A phenylalanine sits in a loop of the target, an ASCH domain-containing protein from Bacillota, with acidic residues beside it and aliphatic side chains and tyrosines making up much of the surrounding site. Nothing here comes from measurement: all structures and outcomes are computed.

Target sequence: MINVAEIITDPDFCQPYILYRKTTVFVGGRPKSSEKAIPRNGVIVAANTKDLLQVPEGDRAKGIIAVYDTEPLLVTNEAGISDEIEWREERYRLFQIWPYKDYGYYKALGERMVGD

Starting minibinder, 80 residues: GLEALRRFARKYPREMRRLFAARVIEALVEAEENDEDFGDGESVYEAVLSAAGDEEALEEFLDNLDPRQMVALFLELMSR

This is the structural model for those sequences.
């Protein structure tokens, strides 16, 4: 079996990026959304044509990326709020994850966060 | 080996390397479900070399490879 993780972790193919993991903290007894900046290494590319077909045409104009990482990536579920990623000085919110654990990696799609 | 793969990739900008990596990863996963003959990796490798030095031609070439050809290319590079 070919080990995909070796490609994802190779310095010639991967890149450093920042993962923002959202958490809830209490400030003065009130819940407040907060985030941790976690340095990661992974492969990040603009989403290909196949991935874009799964995204409504109007949302494609915002910019969609695909992320490949050997460590878990999270999207909104009952346990937590979606991760965000900084790529090329823009912030992307992850909206879909494929946990290809048997292949040693996770794939995610993220959409560019438009201010406002 | 991995060194041969790196040497090939270093002929191109880092953005192209990441595109190549993403395509290989996708192809490997898809090919595992259809474990058939991957074809002639040397022919695919030589076709890529013909596009070398032209980033637009290479990107278009990679976009048009089917998953089996992509796996064959990857395996050819790893065998060198």
């Amino acid at each position: 079996m070919i080990n995909v993780a070796e490609i994802i972790t190779d310095p010639d193919f991967c890149q450093p990026y920042i993962l923002y993991r959202k958490t809830t903290v209490f400030v003065g007894g009130r819940p407040k959304s907060s985030e941790k900046a976690i340095p990661r290494n992974g492969v990040i590319v603009a989403a290909n044509t196949k991935d874009l077909l799964q995204v409504p045409e109007g949302d494609r104009a915002k910019g969609i990326i695909a992320v490949y990482d050997t460590e878990p990536l999270l999207v909104t579920n009952e346990a937590g709020i979606s991760d965000e990623i900084e790529w090329r000085e823009e912030r992307y919110r992850l909206f879909q994850i494929w946990p290809y654990k048997d292949y040693g990696y996770y794939k995610a799609l993220g959409e560019r966060m438009v201010g406002d | 080996g991995l060194e041969a793969l790196r040497r090939f990739a270093r002929k191109y900008p880092r953005e192209m390397r990441r595109l190549f990596a993403a395509r290989v990863i996708e192809a490997l996963v898809e090919a595992e479900e259809n474990d058939e003959d991957f074809g002639d990796g040397e022919s695919v490798y030589e076709a890529v070399l013909s596009a070398a030095g032209d980033e637009e031609a290479l990107e278009e070439f990679l976009d048009n490879l089917d998953p089996r050809q992509m796996v064959a290319l990857f395996l050819e590079l790893m065998s060198r």

That phenylalanine is target Phe13, and the starting binder surrounds it with Leu5 and Ala9 from helix 1 and Arg17 and Ala21 from helix 2. Helix 2 then runs across target Tyr68, Tyr105 and Tyr103. Every change is made to the binder, and each design is compared with the template, the best design so far.

## Design 1: position 10

The binder with Arg10→Tyr is predicted to underperform the template by a wide margin. Arg10, in helix 1, lies against target Asp12 and forms a salt bridge with it. Tyrosine cannot supply that charge, which may explain the loss, but the variant has no reliable placement from which to read new contacts. The change is dropped.

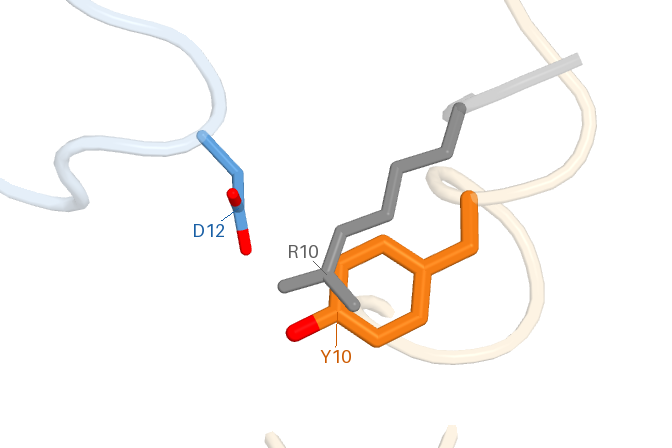
Arg10→Tyr beside target Asp12, with the old side chain gray, the new one orange and target residues blue. The close-ups each come from a single predicted structure, whose polar contacts are dashed; only those that persist from model to model count as bonds in the text.

## Design 2: position 6

The modelled interface after Arg6→Phe is plausibly far less stable. Arg6, a turn earlier on helix 1, pairs with target Asp10, whereas the phenylalanine variant cannot be positioned with confidence. A nonpolar ring is probably a poor partner for this carboxylate. Arg6 stays.

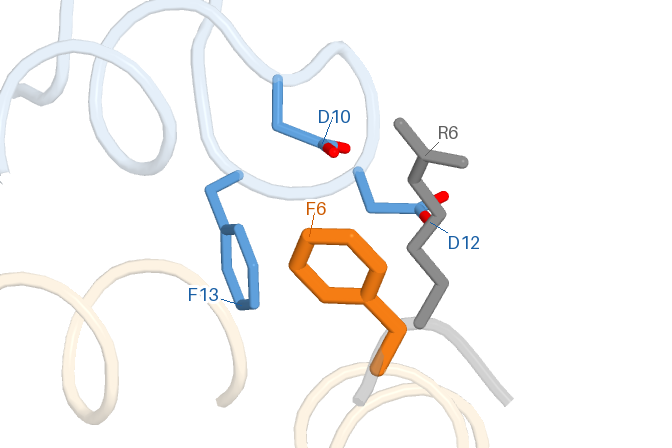
Arg6→Phe with target Asp10, Asp12 and Phe13.

## Design 3: positions 23, 26 and 28

Per the model, Arg23→Lys/Glu26→Tyr/Leu28→Asp probably impairs recognition of the target severely. In the template's helix 2, Arg23 grazes target Asn48, Glu26 hydrogen-bonds to target Tyr68 and pairs with target Lys107, and Leu28 rests on target Ile2. No dependable complex emerges for the variant. Removing a salt bridge and putting a charge against a hydrophobic residue could both hurt, but their effects cannot be separated. None is kept.

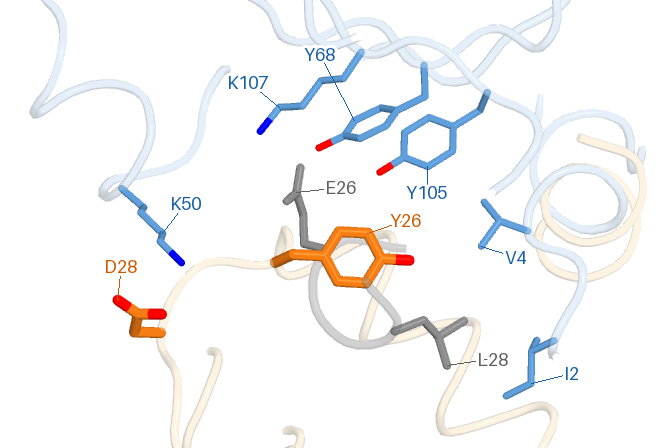
Glu26→Tyr/Leu28→Asp laid onto the template's pose, with target Ile2, Tyr68 and Lys107 among the residues drawn.

## Design 4: position 32

Following Glu32→Trp, the binder is predicted to bind more weakly. Glu32, in helix 2, only brushes target Met1 and Tyr103, while tryptophan packs against both and reaches target Ile2. The added contact does not explain the decline, and the template is unchanged.

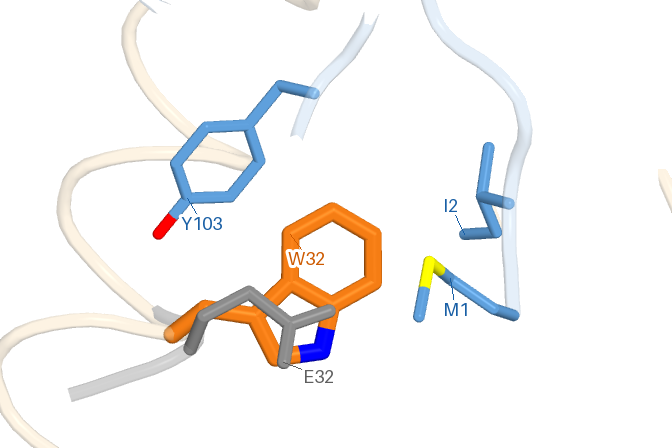
Glu32→Trp with target Met1, Ile2 and Tyr103.

## Design 5: positions 2 and 28

The binder with Leu2→Phe/Leu28→Met roughly matches the template in predicted binding. In helix 1, position 2 trades a glancing touch on target Asp10 for packing against target Glu6 and Ile7. Met28 keeps target Ile2 and adds target Val4. The extra packing brings no evident net gain, so neither change is adopted.

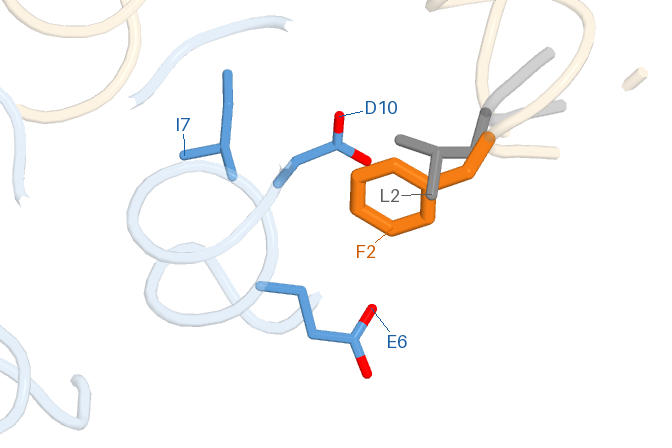
Leu2→Phe with target Glu6, Ile7 and Asp10.

## Design 6: positions 18 and 21

After Arg18→Val/Ala21→Pro, the computed interface is plausibly much less stable. Arg18 hydrogen-bonds to target Gln15 and Ala21 sits against target Phe13, but the variant's placement is too uncertain to compare. Valine's side chain cannot hydrogen-bond, and proline tends to disrupt a helix, so either could be responsible. Both are discarded.

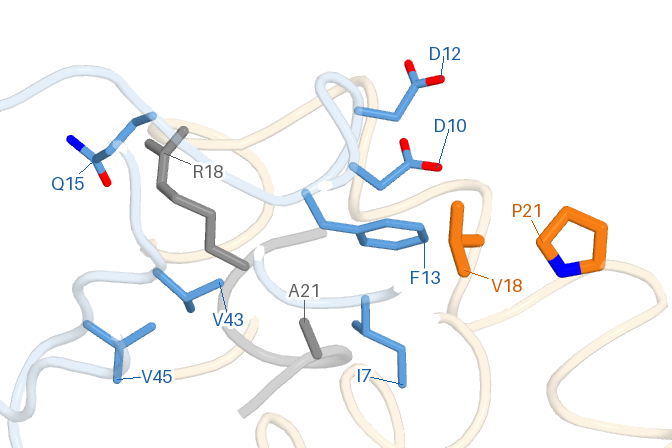
Arg18→Val/Ala21→Pro laid onto the template's pose, with target residues including Phe13, Gln15 and Val45.

## Design 7: position 74

Per the model, Phe74→Trp probably leaves recognition of the target intact. Phe74, in helix 5, touches target Ile2, and the larger indole touches target Ile7 instead. One hydrophobic contact seems to substitute for another. The template retains phenylalanine.

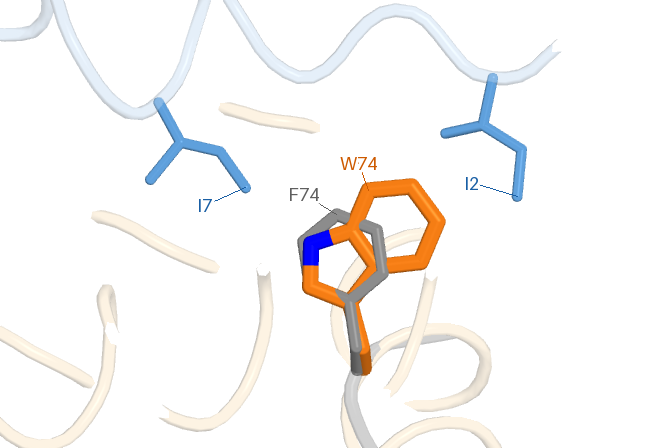
Phe74→Trp with target Ile2 and Ile7.

## Design 8: positions 26, 32 and 38

Following Glu26→Asp/Glu32→Asp/Phe38→Tyr, the binder is expected to bind more strongly. Asp26 keeps the hydrogen bond to target Tyr68 and the salt bridge to target Lys107, although it stops packing against that lysine and lies near the like charge of target Asp51. Asp32 rests on target Tyr103 and hydrogen-bonds to it, where glutamate hardly made contact. Loop position 38 has no persistent target contact with either ring, and binder Ile25 gains target Ile7.

The shorter acids may let helix 2 seat more closely, though no change is tested alone. This design becomes the template.

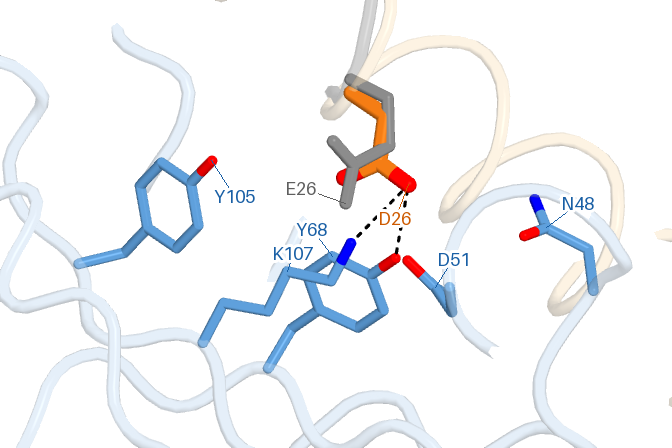
Glu26→Asp with target Asn48, Asp51, Tyr68, Tyr105 and Lys107.

## Design 9: position 75

The binder with Leu75→Tyr is predicted to outbind the template. Leu75, in helix 5, makes no lasting contact with the target, while tyrosine just reaches target Ile2. Elsewhere, binder Glu33 comes to rest on target Tyr103. The longer side chain may help engage the target's N-terminus, although its direct contact is slight. Tyr75 is carried forward.

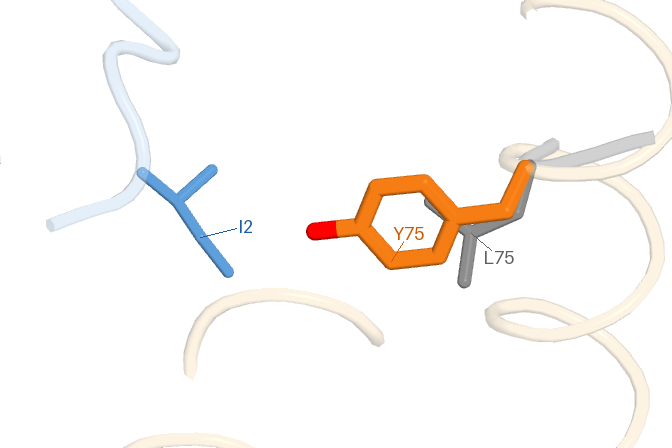
Leu75→Tyr with target Ile2.

## Design 10: positions 26, 67 and 75

The predicted interface after Asp26→Glu/Pro67→Tyr/Tyr75→Arg is plausibly less stable. Glu26 keeps the same polar partners and regains packing against target Lys107, and position 67 in helix 5 remains without a steady partner. Arg75 loses the touch on target Ile2, and binder Glu33 leaves target Tyr103. Losing Tyr75 is a reasonable suspect given design 9, but the other changes may contribute. The template stands.

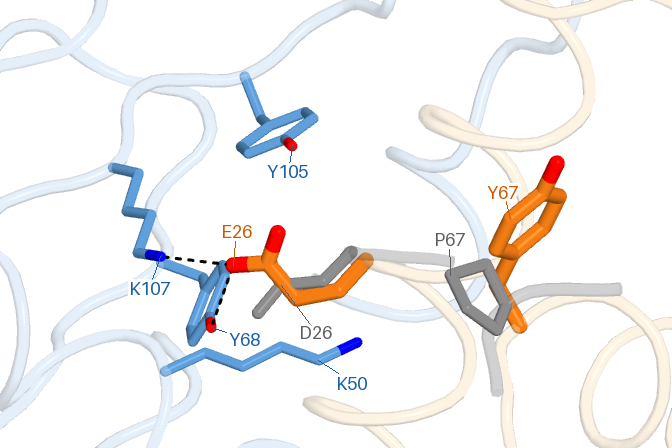
Asp26→Glu/Pro67→Tyr with target Lys50, Tyr68, Tyr105 and Lys107.

## Design 11: positions 15 and 28

Per the model, Glu15→Asp/Leu28→Met probably leaves recognition about where it was. Asp15, in helix 2, preserves the salt bridge to target Arg88, suggesting that either acid can reach it. Leu28 now touches target Ile2 and Val4, and methionine keeps only the valine. Neither change is taken up.

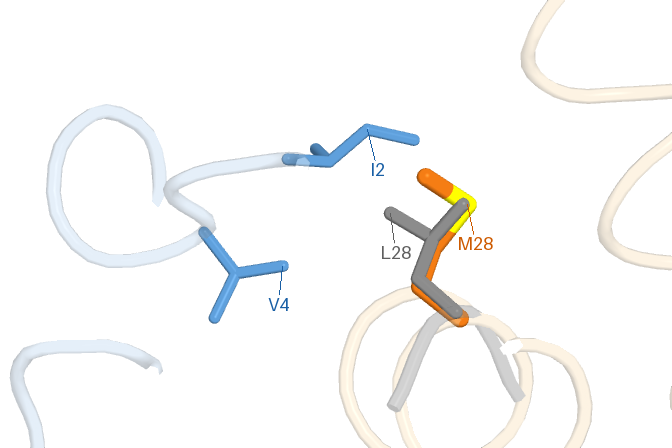
Leu28→Met with target Ile2 and Val4.

## Design 12: position 6

Following Arg6→Tyr, modelled binding is weaker. Tyrosine hydrogen-bonds to target Asp10 and packs against it and target Phe13, but the salt bridge is gone, and binder Phe74 loses the contact it has acquired with target Ile7. Together with design 2, this suggests that aromatic packing does not replace the positive charge here. Arg6 is retained.

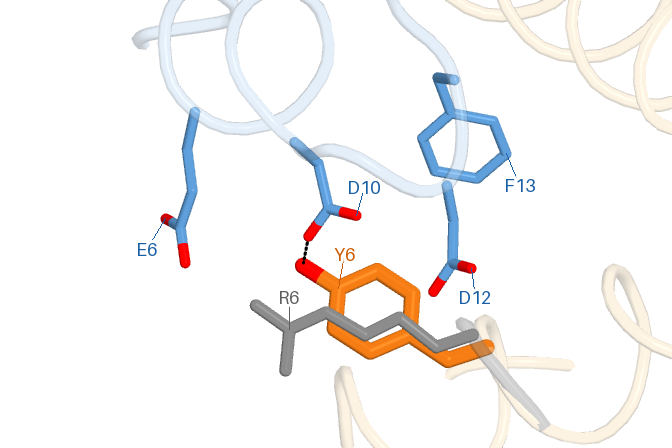
Arg6→Tyr with target Glu6, Asp10, Asp12 and Phe13.

## Design 13: positions 9 and 47

The binder with Ala9→Leu/Ala47→Gln outbinds the template in the prediction. Position 9 touches target Phe13 before and after, while position 47, in helix 3, has no regular target contact in either form. Binder Arg18 gains target Phe13, binder Asp63 hydrogen-bonds to target Thr49, and binder Leu28 shifts from target Ile2 to Met1. Binder Arg10 stops packing against target Asp12, and binder Arg14 loses its hydrogen bond to the backbone of target Pro11.

Leucine may cover the phenyl ring more fully than alanine, but its effect is not isolated. Both changes enter the template.

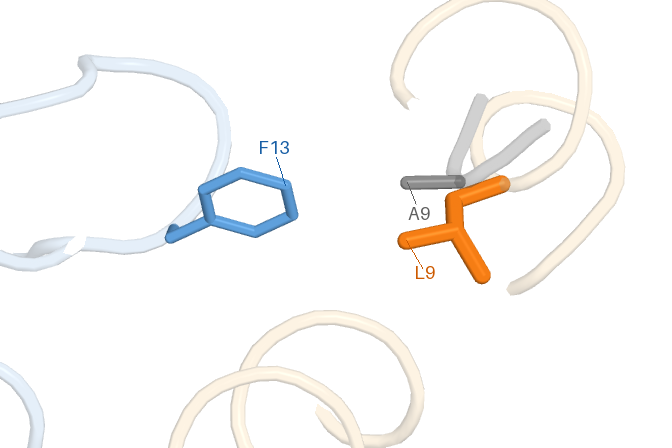
Ala9→Leu with target Phe13.

## Design 14: position 74

The computed interface after Phe74→Tyr is plausibly less stable. Phe74 here spans target Ile2 and Ile7, and tyrosine keeps only Ile7. Binder Leu28 and Asp32 lose target Met1, and binder Tyr75 loses the hydrogen bond it now makes to the backbone of target Ile2. Tryptophan also gave up Ile2, without penalty on an earlier template, so the cost may come from a hydroxyl unsettling this hydrophobic patch. Phe74 stays.

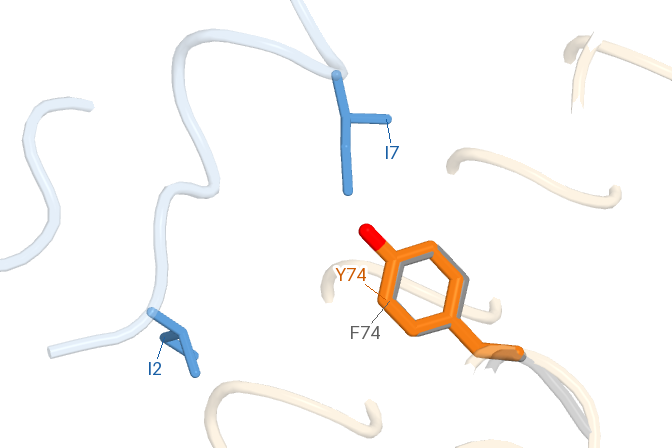
Phe74→Tyr with target Ile2 and Ile7.

## Design 15: position 62

Per the model, Leu62→Met probably has little effect on recognition. Neither side chain at this helix 4 position consistently meets the target. Binder Asp63 loses its hydrogen bond to target Thr49 and binder Met78 loses target Ile2, hinting that these contacts contribute little. Leu62 is kept.

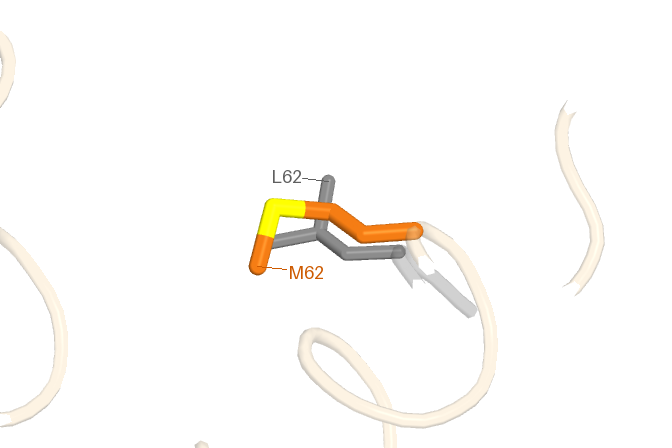
Leu62→Met, with no target residue close enough to be drawn.

## Design 16: positions 29, 32 and 78

Following Val29→Leu/Asp32→Val/Met78→Tyr, the binder is predicted to bind far more weakly. Val29, in helix 2, nestles among target Tyr100, Tyr103 and Tyr105, and leucine loses Tyr105. Val32 still touches target Met1 and Tyr103 but lacks the hydrogen bond. Tyr78, in helix 5, meets target Ile2 as methionine does. Binder Leu28 also loses target Val4, and binder Glu33 loses target Tyr103. Helix 2 may fit less well, though no single change can be blamed. All are dropped.

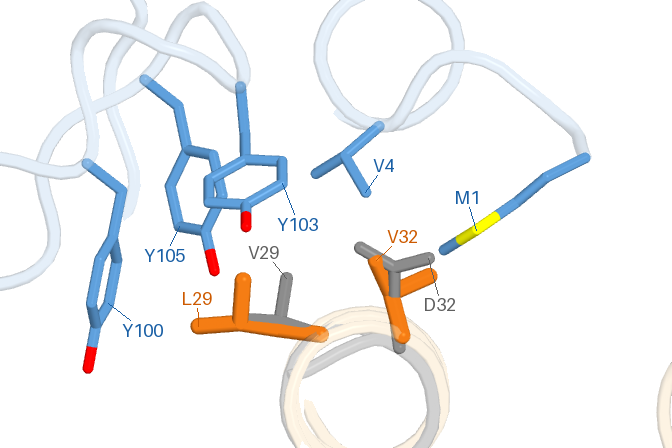
Val29→Leu/Asp32→Val with target Met1, Val4, Tyr100, Tyr103 and Tyr105.

## The resulting binder

Design 13 is the best overall, with predicted binding far better than the start. It carries Ala9→Leu/Glu26→Asp/Glu32→Asp/Phe38→Tyr/Ala47→Gln/Leu75→Tyr, and its interface is modelled with confidence.

Final sequence: GLEALRRFLRKYPREMRRLFAARVIDALVEADENDEDYGDGESVYEQVLSAAGDEEALEEFLDNLDPRQMVALFYELMSR

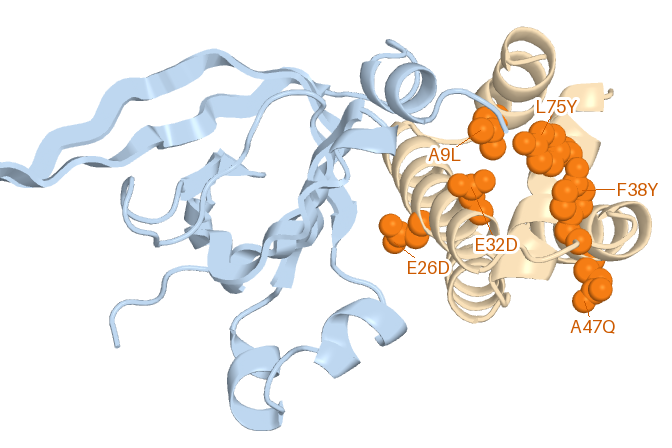
The final complex, with the target pale blue, the binder pale orange and side chains that differ from the start as orange spheres.

The predictions favor arginines at binder positions 6 and 10 facing target Asp10 and Asp12, with nonpolar Leu5, Leu9 and Ala21 around target Phe13. Along helix 2, the favored binder keeps aliphatic Ala22, Ile25 and Val29 against the target's hydrophobic residues and tyrosines. It places short acids at 26, for target Tyr68 and Lys107, and at 32, for target Tyr103. At the target's N-terminus, the predictions favor binder Tyr75 beside a hydrophobic ring at 74. Either acid appears acceptable at 15, as does leucine or methionine at 28.

They argue against aromatics in place of the helix 1 arginines at 6 and 10, tryptophan at 32 and tyrosine at 74. Valine at 18, proline at 21, tyrosine at 26, aspartate at 28, leucine at 29 and valine at 32 also merit caution, although each appears only alongside other changes.